# Reshaping a minibinder against a sponge lev-9-like protein

The target comes from protein lev-9-like isoform X1 of the sponge Dysidea avara: MPSKPPPCKPITCRPFEPIANGRIEVTGLMYASVAHFTCDPGYYITGSAVRSCDTDGEWNGIEGVCKQLCDERQNIPNAVVTIKP

The starting design is a helical minibinder of 93 residues: SRREVREIIRMLREIAEEEGNERARRLIEKHGDFLFRVFAEHYRNIMLAKRRGDEEGMEEALRSMAEARAVIFRPRGRDDEERFLNRLRRFFQ

Folding the sequences together gives this model.
């Protein structure tokens, strides 16, 4: 029998502060809720683009910011490059 | 693209049909359109990097996709993450 992932008591995570030069879409603030971080054209996310509310009441993944791409392609290590002028 | 759409749907179906993965099944049932959009954006980023010949950017985009899957669905072990990443690599060549 598969075990149930969430406990019977509600698990909640803190809401995100708004992200400059981007937006955040969340499915909720309860266990298993998903947050998707999208940056404005010309910016890229430095942390996790997706985070979920885990059993410890914390958002998993790495917190990031929308960082401006330098004009044209440059060496930007560990970047997921999304260019939307 | 139709090929990328089919692959995302296949991935979500496989996860939803997995034994003992009630959390993932409920997420897909309730938020399928949202999850589809998330993975579609990752696929687009991979294709963009591939088309400009940016091998480093492509590898980062592939890993970002695998991380998104792992974060959302919490895969069962490291081998599952590596298998998924290798499947992505084969899909994009």
């Amino acid at each position: 029998m598969p075990s149930k992932p969430p406990p019977c008591k509600p698990i909640t995570c803190r809401p995100f502060e708004p992200i400059a030069n981007g937006r955040i879409e969340v499915t909720g603030l309860m266990y298993a809720s998903v947050a998707h971080f999208t940056c404005d054209p010309g910016y890229y996310i430095t942390g996790s683009a997706v985070r979920s509310c885990d059993t410890d009441g914390e958002w998993n993944g790495i917190e990031g910011v929308c960082k401006q791409l330098c004009d044209e392609r440059q060496n930007i290590p560990n970047a997921v490059v999304t260019i939307k002028p | 693209s139709r090929r990328e759409v089919r692959e995302i749907i296949r991935m979500l179906r496989e996860i939803a049909e997995e034994e003992g993965n009630e959390r993932a099944r409920r997420l897909i049932e309730k938020h399928g359109d949202f999850l589809f959009r998330v993975f579609a954006e990752h696929y687009r980023n991979i294709m963009l990097a591939k088309r400009r010949g940016d091998e480093e950017g492509m590898e980062e985009a592939l890993r970002s996709m695998a991380e998104a899957r792992a974060v959302i669905f919490r895969p069962r072990g490291r081998d599952d993450e590596e298998r998924f990443l290798n499947r992505l690599r084969r899909f994009f060549q």

The site lies mostly on the target's strands, where hydrophobic A32, V34 and V50 sit among polar and charged residues such as E25, H36, S52 and D54. Nearby loops contribute T27, Y31 and S48. The binder meets this surface with helices 2 and 3.

All structures and binding effects here are computed, and none was measured in a lab. Each round makes one or more replacements in the baseline, the best binder design so far.

## Round 1: R to F at position 76, R to K at 83

Neither R76 in helix 3 nor R83 in helix 4 keeps a steady contact with the target. Replacing both is predicted to diminish binding sharply. The variant has no reliable placement on the target, a loss the original contacts don't explain, and the starting design stays.

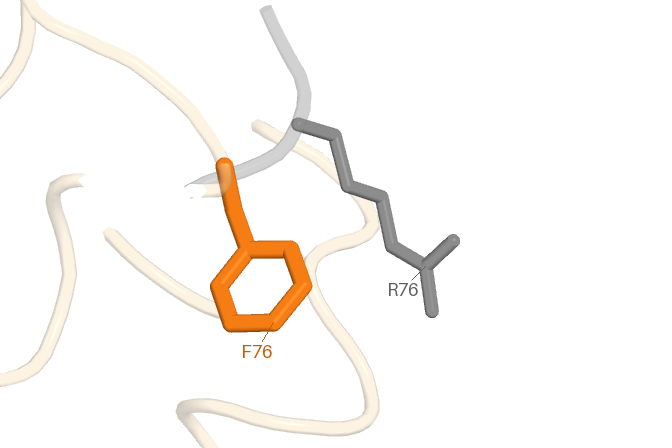
R to F at position 76, with the old side chain gray and the new one orange; target residues, blue in close-ups, are too distant to appear here. Here and below, any dashes link polar atoms that lie close in one sampled model; the text goes by what most predictions agree on, which may be fewer bonds.

## Round 2: F to I at position 34

The binder's F34, in helix 2, rests against target E25, T27, V34 and H36. With isoleucine there, computed binding goes down and the binding position becomes uncertain. A smaller, branched side chain probably can't cover this patch as a flat ring does.

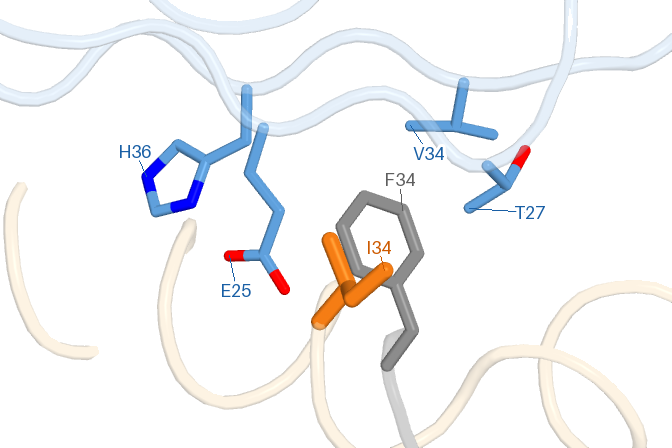
F to I at position 34, beside target E25, T27, V34 and H36.

## Round 3: R to Y at position 37, V to E at 38, E to Q at 67, V to W at 71

In the baseline, R37 forms a salt bridge with target E25, V38 touches target H36, and E67 hydrogen-bonds to target S48. V71 lies against target V50, R51 and S52, with a backbone hydrogen bond to the last.

This variant is expected to be a much weaker binder, and no dependable complex emerges. The lost charge pair, the new charge at 38 or the bulky tryptophan could each contribute.

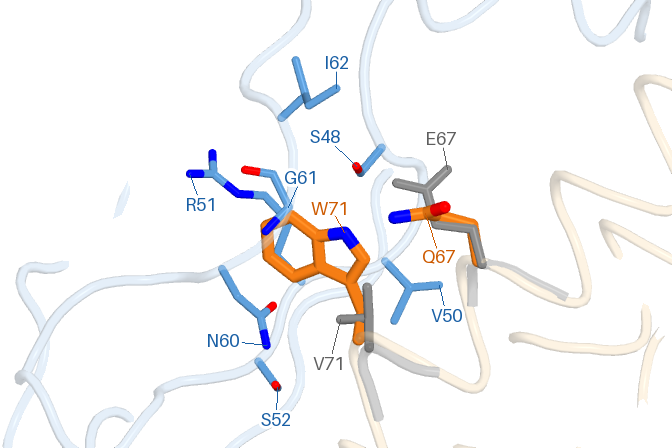
V to W at position 71 and E to Q at 67, overlaid on the earlier pose near target S48, V50, R51 and S52.

## Round 4: F to W at position 34

Tryptophan puts a larger ring system where phenylalanine meets target E25, T27, V34 and H36. The design is predicted to bind far worse, with no clear docking position. Being aromatic is apparently not enough, and the indole may be too large for the space.

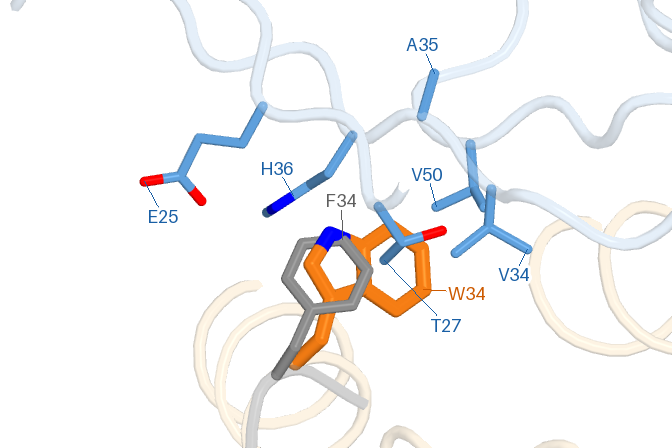
F to W at position 34, with target E25, T27, V34, H36 and V50.

## Round 5: V to I at position 71

This replacement adds one carbon to the helix 3 valine that lies against target V50, R51 and S52. It is predicted to boost binding greatly, and it enters the baseline.

I71 touches the same residues, though the backbone hydrogen bond to target S52 isn't seen in this model. Isoleucine keeps valine's branching while reaching farther, so it likely fills the space more snugly.

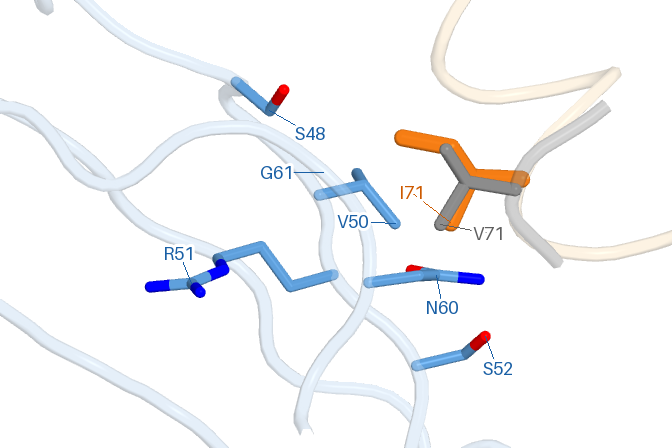
V to I at position 71, near target V50, R51, S52 and N60.

## Round 6: R to W at position 23, R to T at 37, R to K at 52, R to Y at 74

Binder R23 and R74 both hydrogen-bond to target Y31, and R74 also pairs with target D54. R37 now only grazes target E25 and H36, while binder R52 has no lasting partner.

Computed binding drops steeply, leaving no trustworthy arrangement of the complex. Losing the polar links at 23 and 74 is a plausible cause, though neither is tested alone.

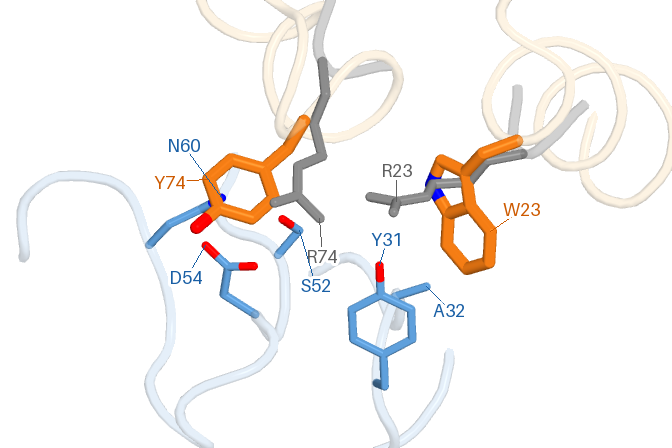
R to W at position 23 and R to Y at 74, overlaid on the earlier pose near target Y31, S52 and D54.

## Round 7: L to F at position 27, A to T at 68, R to L at 69, R to F at 76

L27 brushes target A32, and A68 sits against target V50. The two arginines make no steady target contact. The combination is expected to be a stronger binder, so all four replacements carry forward.

The binder shifts, with F27 meeting target V34, F76 meeting target A32 and T68 staying on target V50. L69 finds no partner. Elsewhere, binder F34, V38 and I71 gain target A35, V50 and N60 respectively, while binder E41, E67 and I71 lose target H36, S48 and V50. The new rings may cover the hydrophobic patch better, but the credit belongs to the group.

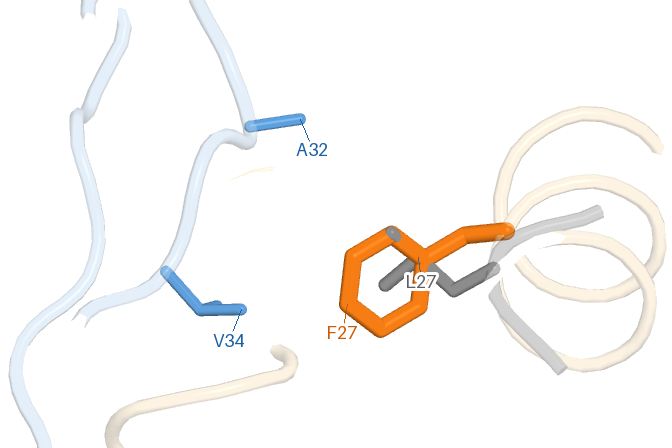
L to F at position 27, beside target A32 and V34.

## Round 8: F to Y at position 34

Tyrosine adds a hydroxyl to the ring that now covers target E25, T27, V34, A35 and H36. Predicted binding falls a long way.

Y34 keeps those contacts except A35 and hydrogen-bonds to the backbone of target H36, while binder F76 picks up target Y31. The new bond may not repay the cost of stripping water from the hydroxyl.

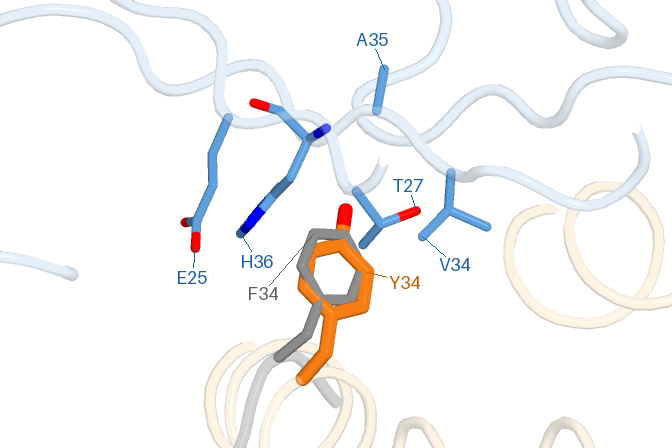
F to Y at position 34, with target E25, T27, V34, A35 and H36.

## Round 9: F to M at position 34, E to D at 60, E to A at 67, R to V at 74

F34 covers the patch around target V34, and R74 leans on target N60. Neither glutamate holds a target contact. The variant is predicted to bind much worse and can't be placed with confidence. Trading a rigid ring for flexible methionine is one suspect, and shortening residue 74 is another.

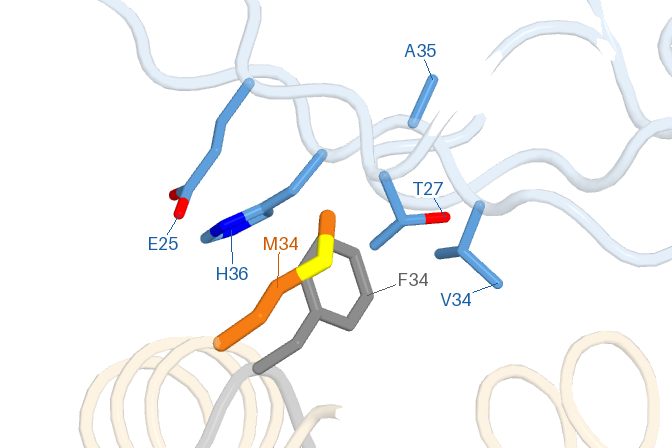
F to M at position 34, near target T27, V34 and H36.

## Round 10: F to Q at position 34

Here a polar amide replaces the ring over target E25, T27, V34, A35 and H36. This is predicted to diminish binding greatly. Q34 only skims the patch, and binder I71 loses target N60. Glutamine likely offers too little nonpolar surface for this spot.

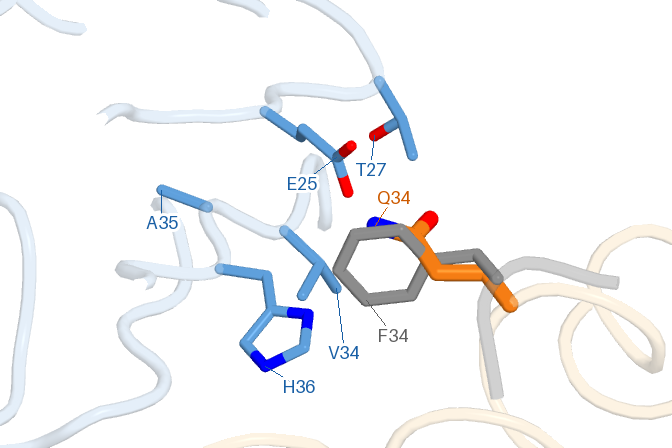
F to Q at position 34, among target E25, T27, V34 and H36.

## Round 11: F to L at position 34, S to T at 64, E to L at 67, P to Y at 75

P75 nestles against target Y31, A32, S52 and D54, with a backbone hydrogen bond to Y31. F34 occupies its usual patch, while S64 and E67 have no steady partners.

The expected result is a far weaker binder, without a well-defined complex. Tyrosine may not fit where compact proline sits, and the ring at 34 goes at the same time.

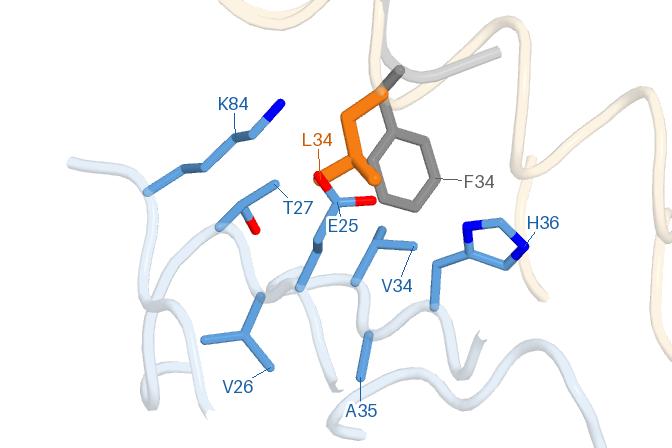
F to L at position 34, near target E25, T27, V34 and H36.

## Round 12: F to I at position 76

The baseline's F76 touches target A32. With this replacement alone, computed binding goes down sharply.

I76 makes no lasting contact, and the binder moves. Binder F34 loses target A35, V38 loses target V50, and I71 loses the backbone bond it has to target S52 in the baseline, although E41 and I71 regain target H36 and V50. The ring at 76 probably helps hold the binder's orientation.

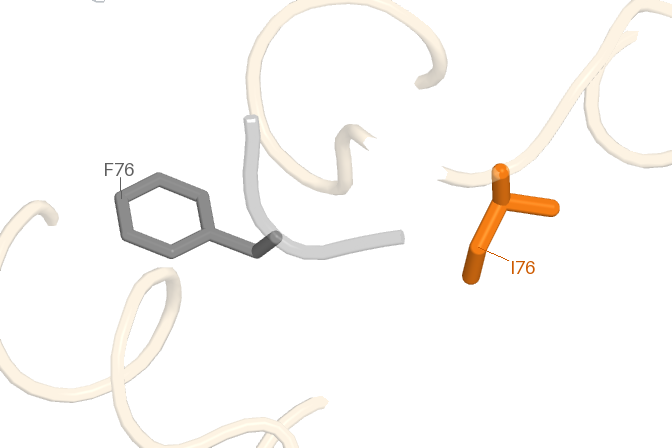
F to I at position 76, with the old binder overlaid on the new pose and no target residue near enough to show.

## Round 13: I to V at position 72, P to V at 75

I72 rests on target V50, and P75 on target Y31, A32, S52 and D54. The double replacement is predicted to bind worse.

V72 only brushes target V34 and V50. V75 keeps the backbone bond to target Y31 but lies against just A32 and D54. Binder I71 trades target N60 and G61 for S52, and F34 loses target A35. A looser fit along helix 3 may be responsible.

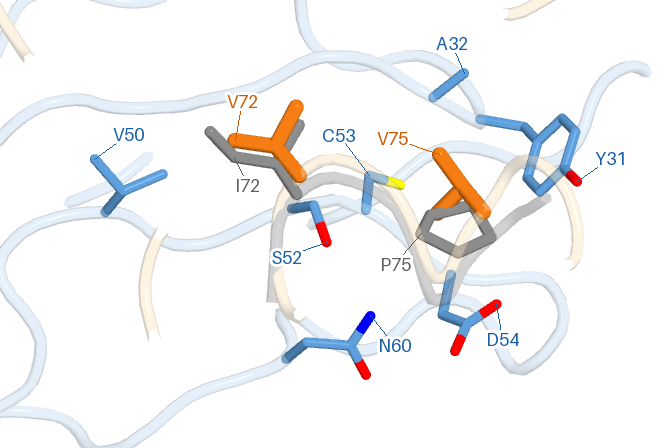
P to V at position 75 and I to V at 72, with target Y31, A32, V50, S52 and D54.

## Round 14: H to L at position 31, V to K at 38, G to H at 57, P to Y at 75

Binder H31 touches target T27, V38 meets target H36 and V50, and P75 sits by target Y31. G57 has no steady contact. Modelled binding plunges, and the binder's placement is unresolved. A charge beside target V50 or crowding at 75 could account for it.

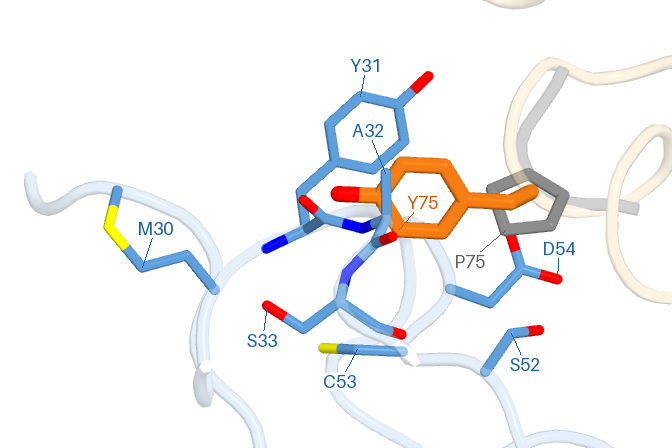
P to Y at position 75, overlaid on the earlier pose near target Y31, A32, S52 and D54.

## Round 15: F to L at position 27, E to D at 41

F27 lies against target V34, while E41 lightly touches target H36 and T38. Together these replacements are predicted to diminish binding substantially.

L27 still reaches target V34, and D41 hydrogen-bonds to target H36, but the binder shifts. Its I71, I72 and R74 lose target G61, V50 and N60 respectively, while E67 and I71 regain target S48 and V50. The altered seating may cost more than the new bonds return.

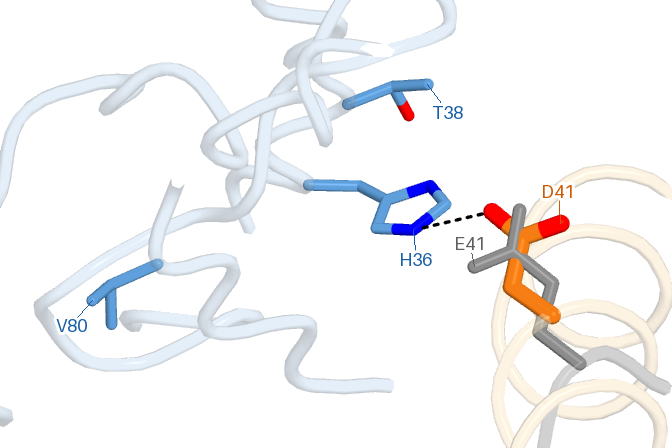
E to D at position 41, beside target H36 and T38.

## Round 16: H to N at position 31, R to L at 78

H31 rests on target T27, and R78, in a binder loop, has no steady target contact. Computed binding goes up, and both replacements join the baseline.

N31 only grazes target T27, and L78 gains no partner, so their own contacts don't explain the gain. It may be indirect, since binder F34 now reaches target V50 and F76 reaches target Y31.

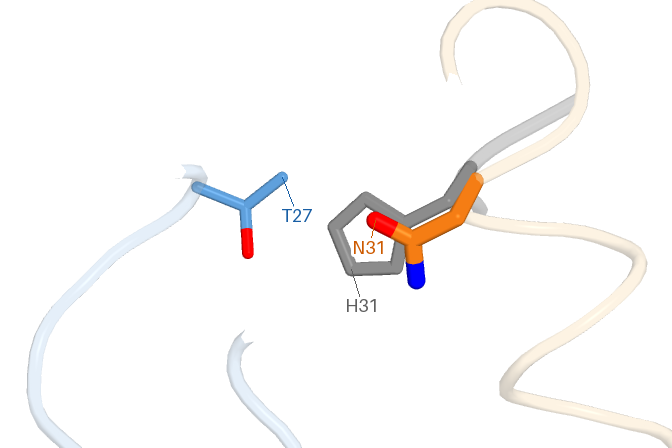
H to N at position 31, beside target T27.

## Round 17: F to L at position 34

F34 now spans target T27, V34, A35, H36 and V50. With leucine as the only change, the design is expected to be a weaker binder. L34 retains just target V34 and H36, suggesting that it has suitable chemistry but lacks the ring's reach.

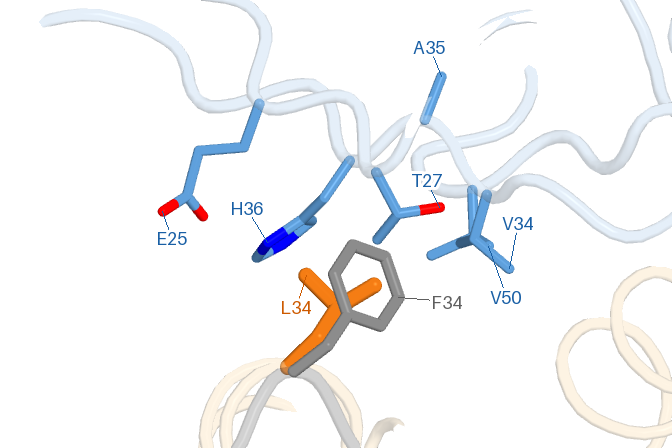
F to L at position 34, with target T27, V34, A35, H36 and V50.

## The final design

The best design is the baseline from round 16: SRREVREIIRMLREIAEEEGNERARRFIEKNGDFLFRVFAEHYRNIMLAKRRGDEEGMEEALRSMAETLAIIFRPFGLDDEERFLNRLRRFFQ

It carries I71 from round 5, F27, T68, L69 and F76 from round 7, and N31 and L78 from round 16. It is predicted to bind far better than the start, and its interface is modelled with confidence.

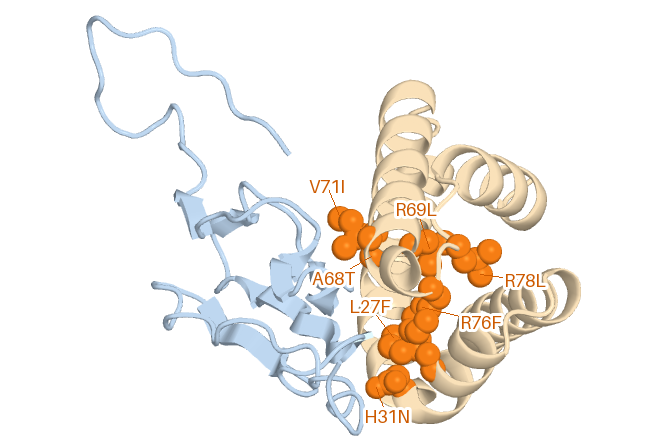
The final complex, with the target pale blue, the binder pale orange and side chains that differ from the start as orange spheres.

## What this target wants

The predictions favor closely fitted hydrophobic side chains over target A32, V34 and V50. At binder position 34, phenylalanine beats every alternative tried. Among single replacements there, leucine and isoleucine cost less than larger tryptophan or more polar tyrosine and glutamine. Single replacements also support isoleucine over valine at 71, beside target R51 and N60, and phenylalanine over isoleucine at 76, against target Y31 and A32.

The case for binder F27, V38, T68, I72 and compact P75 is less certain, because they change only in groups. The same holds for the final polar links, from R37 to target E25, R74 to target D54 and E41 to target H36.

The predictions disfavor combinations that put a charge at 38, place a bulky ring at 71 or 75, or remove those arginines. They also warn against giving up a close fit to gain a hydrogen bond.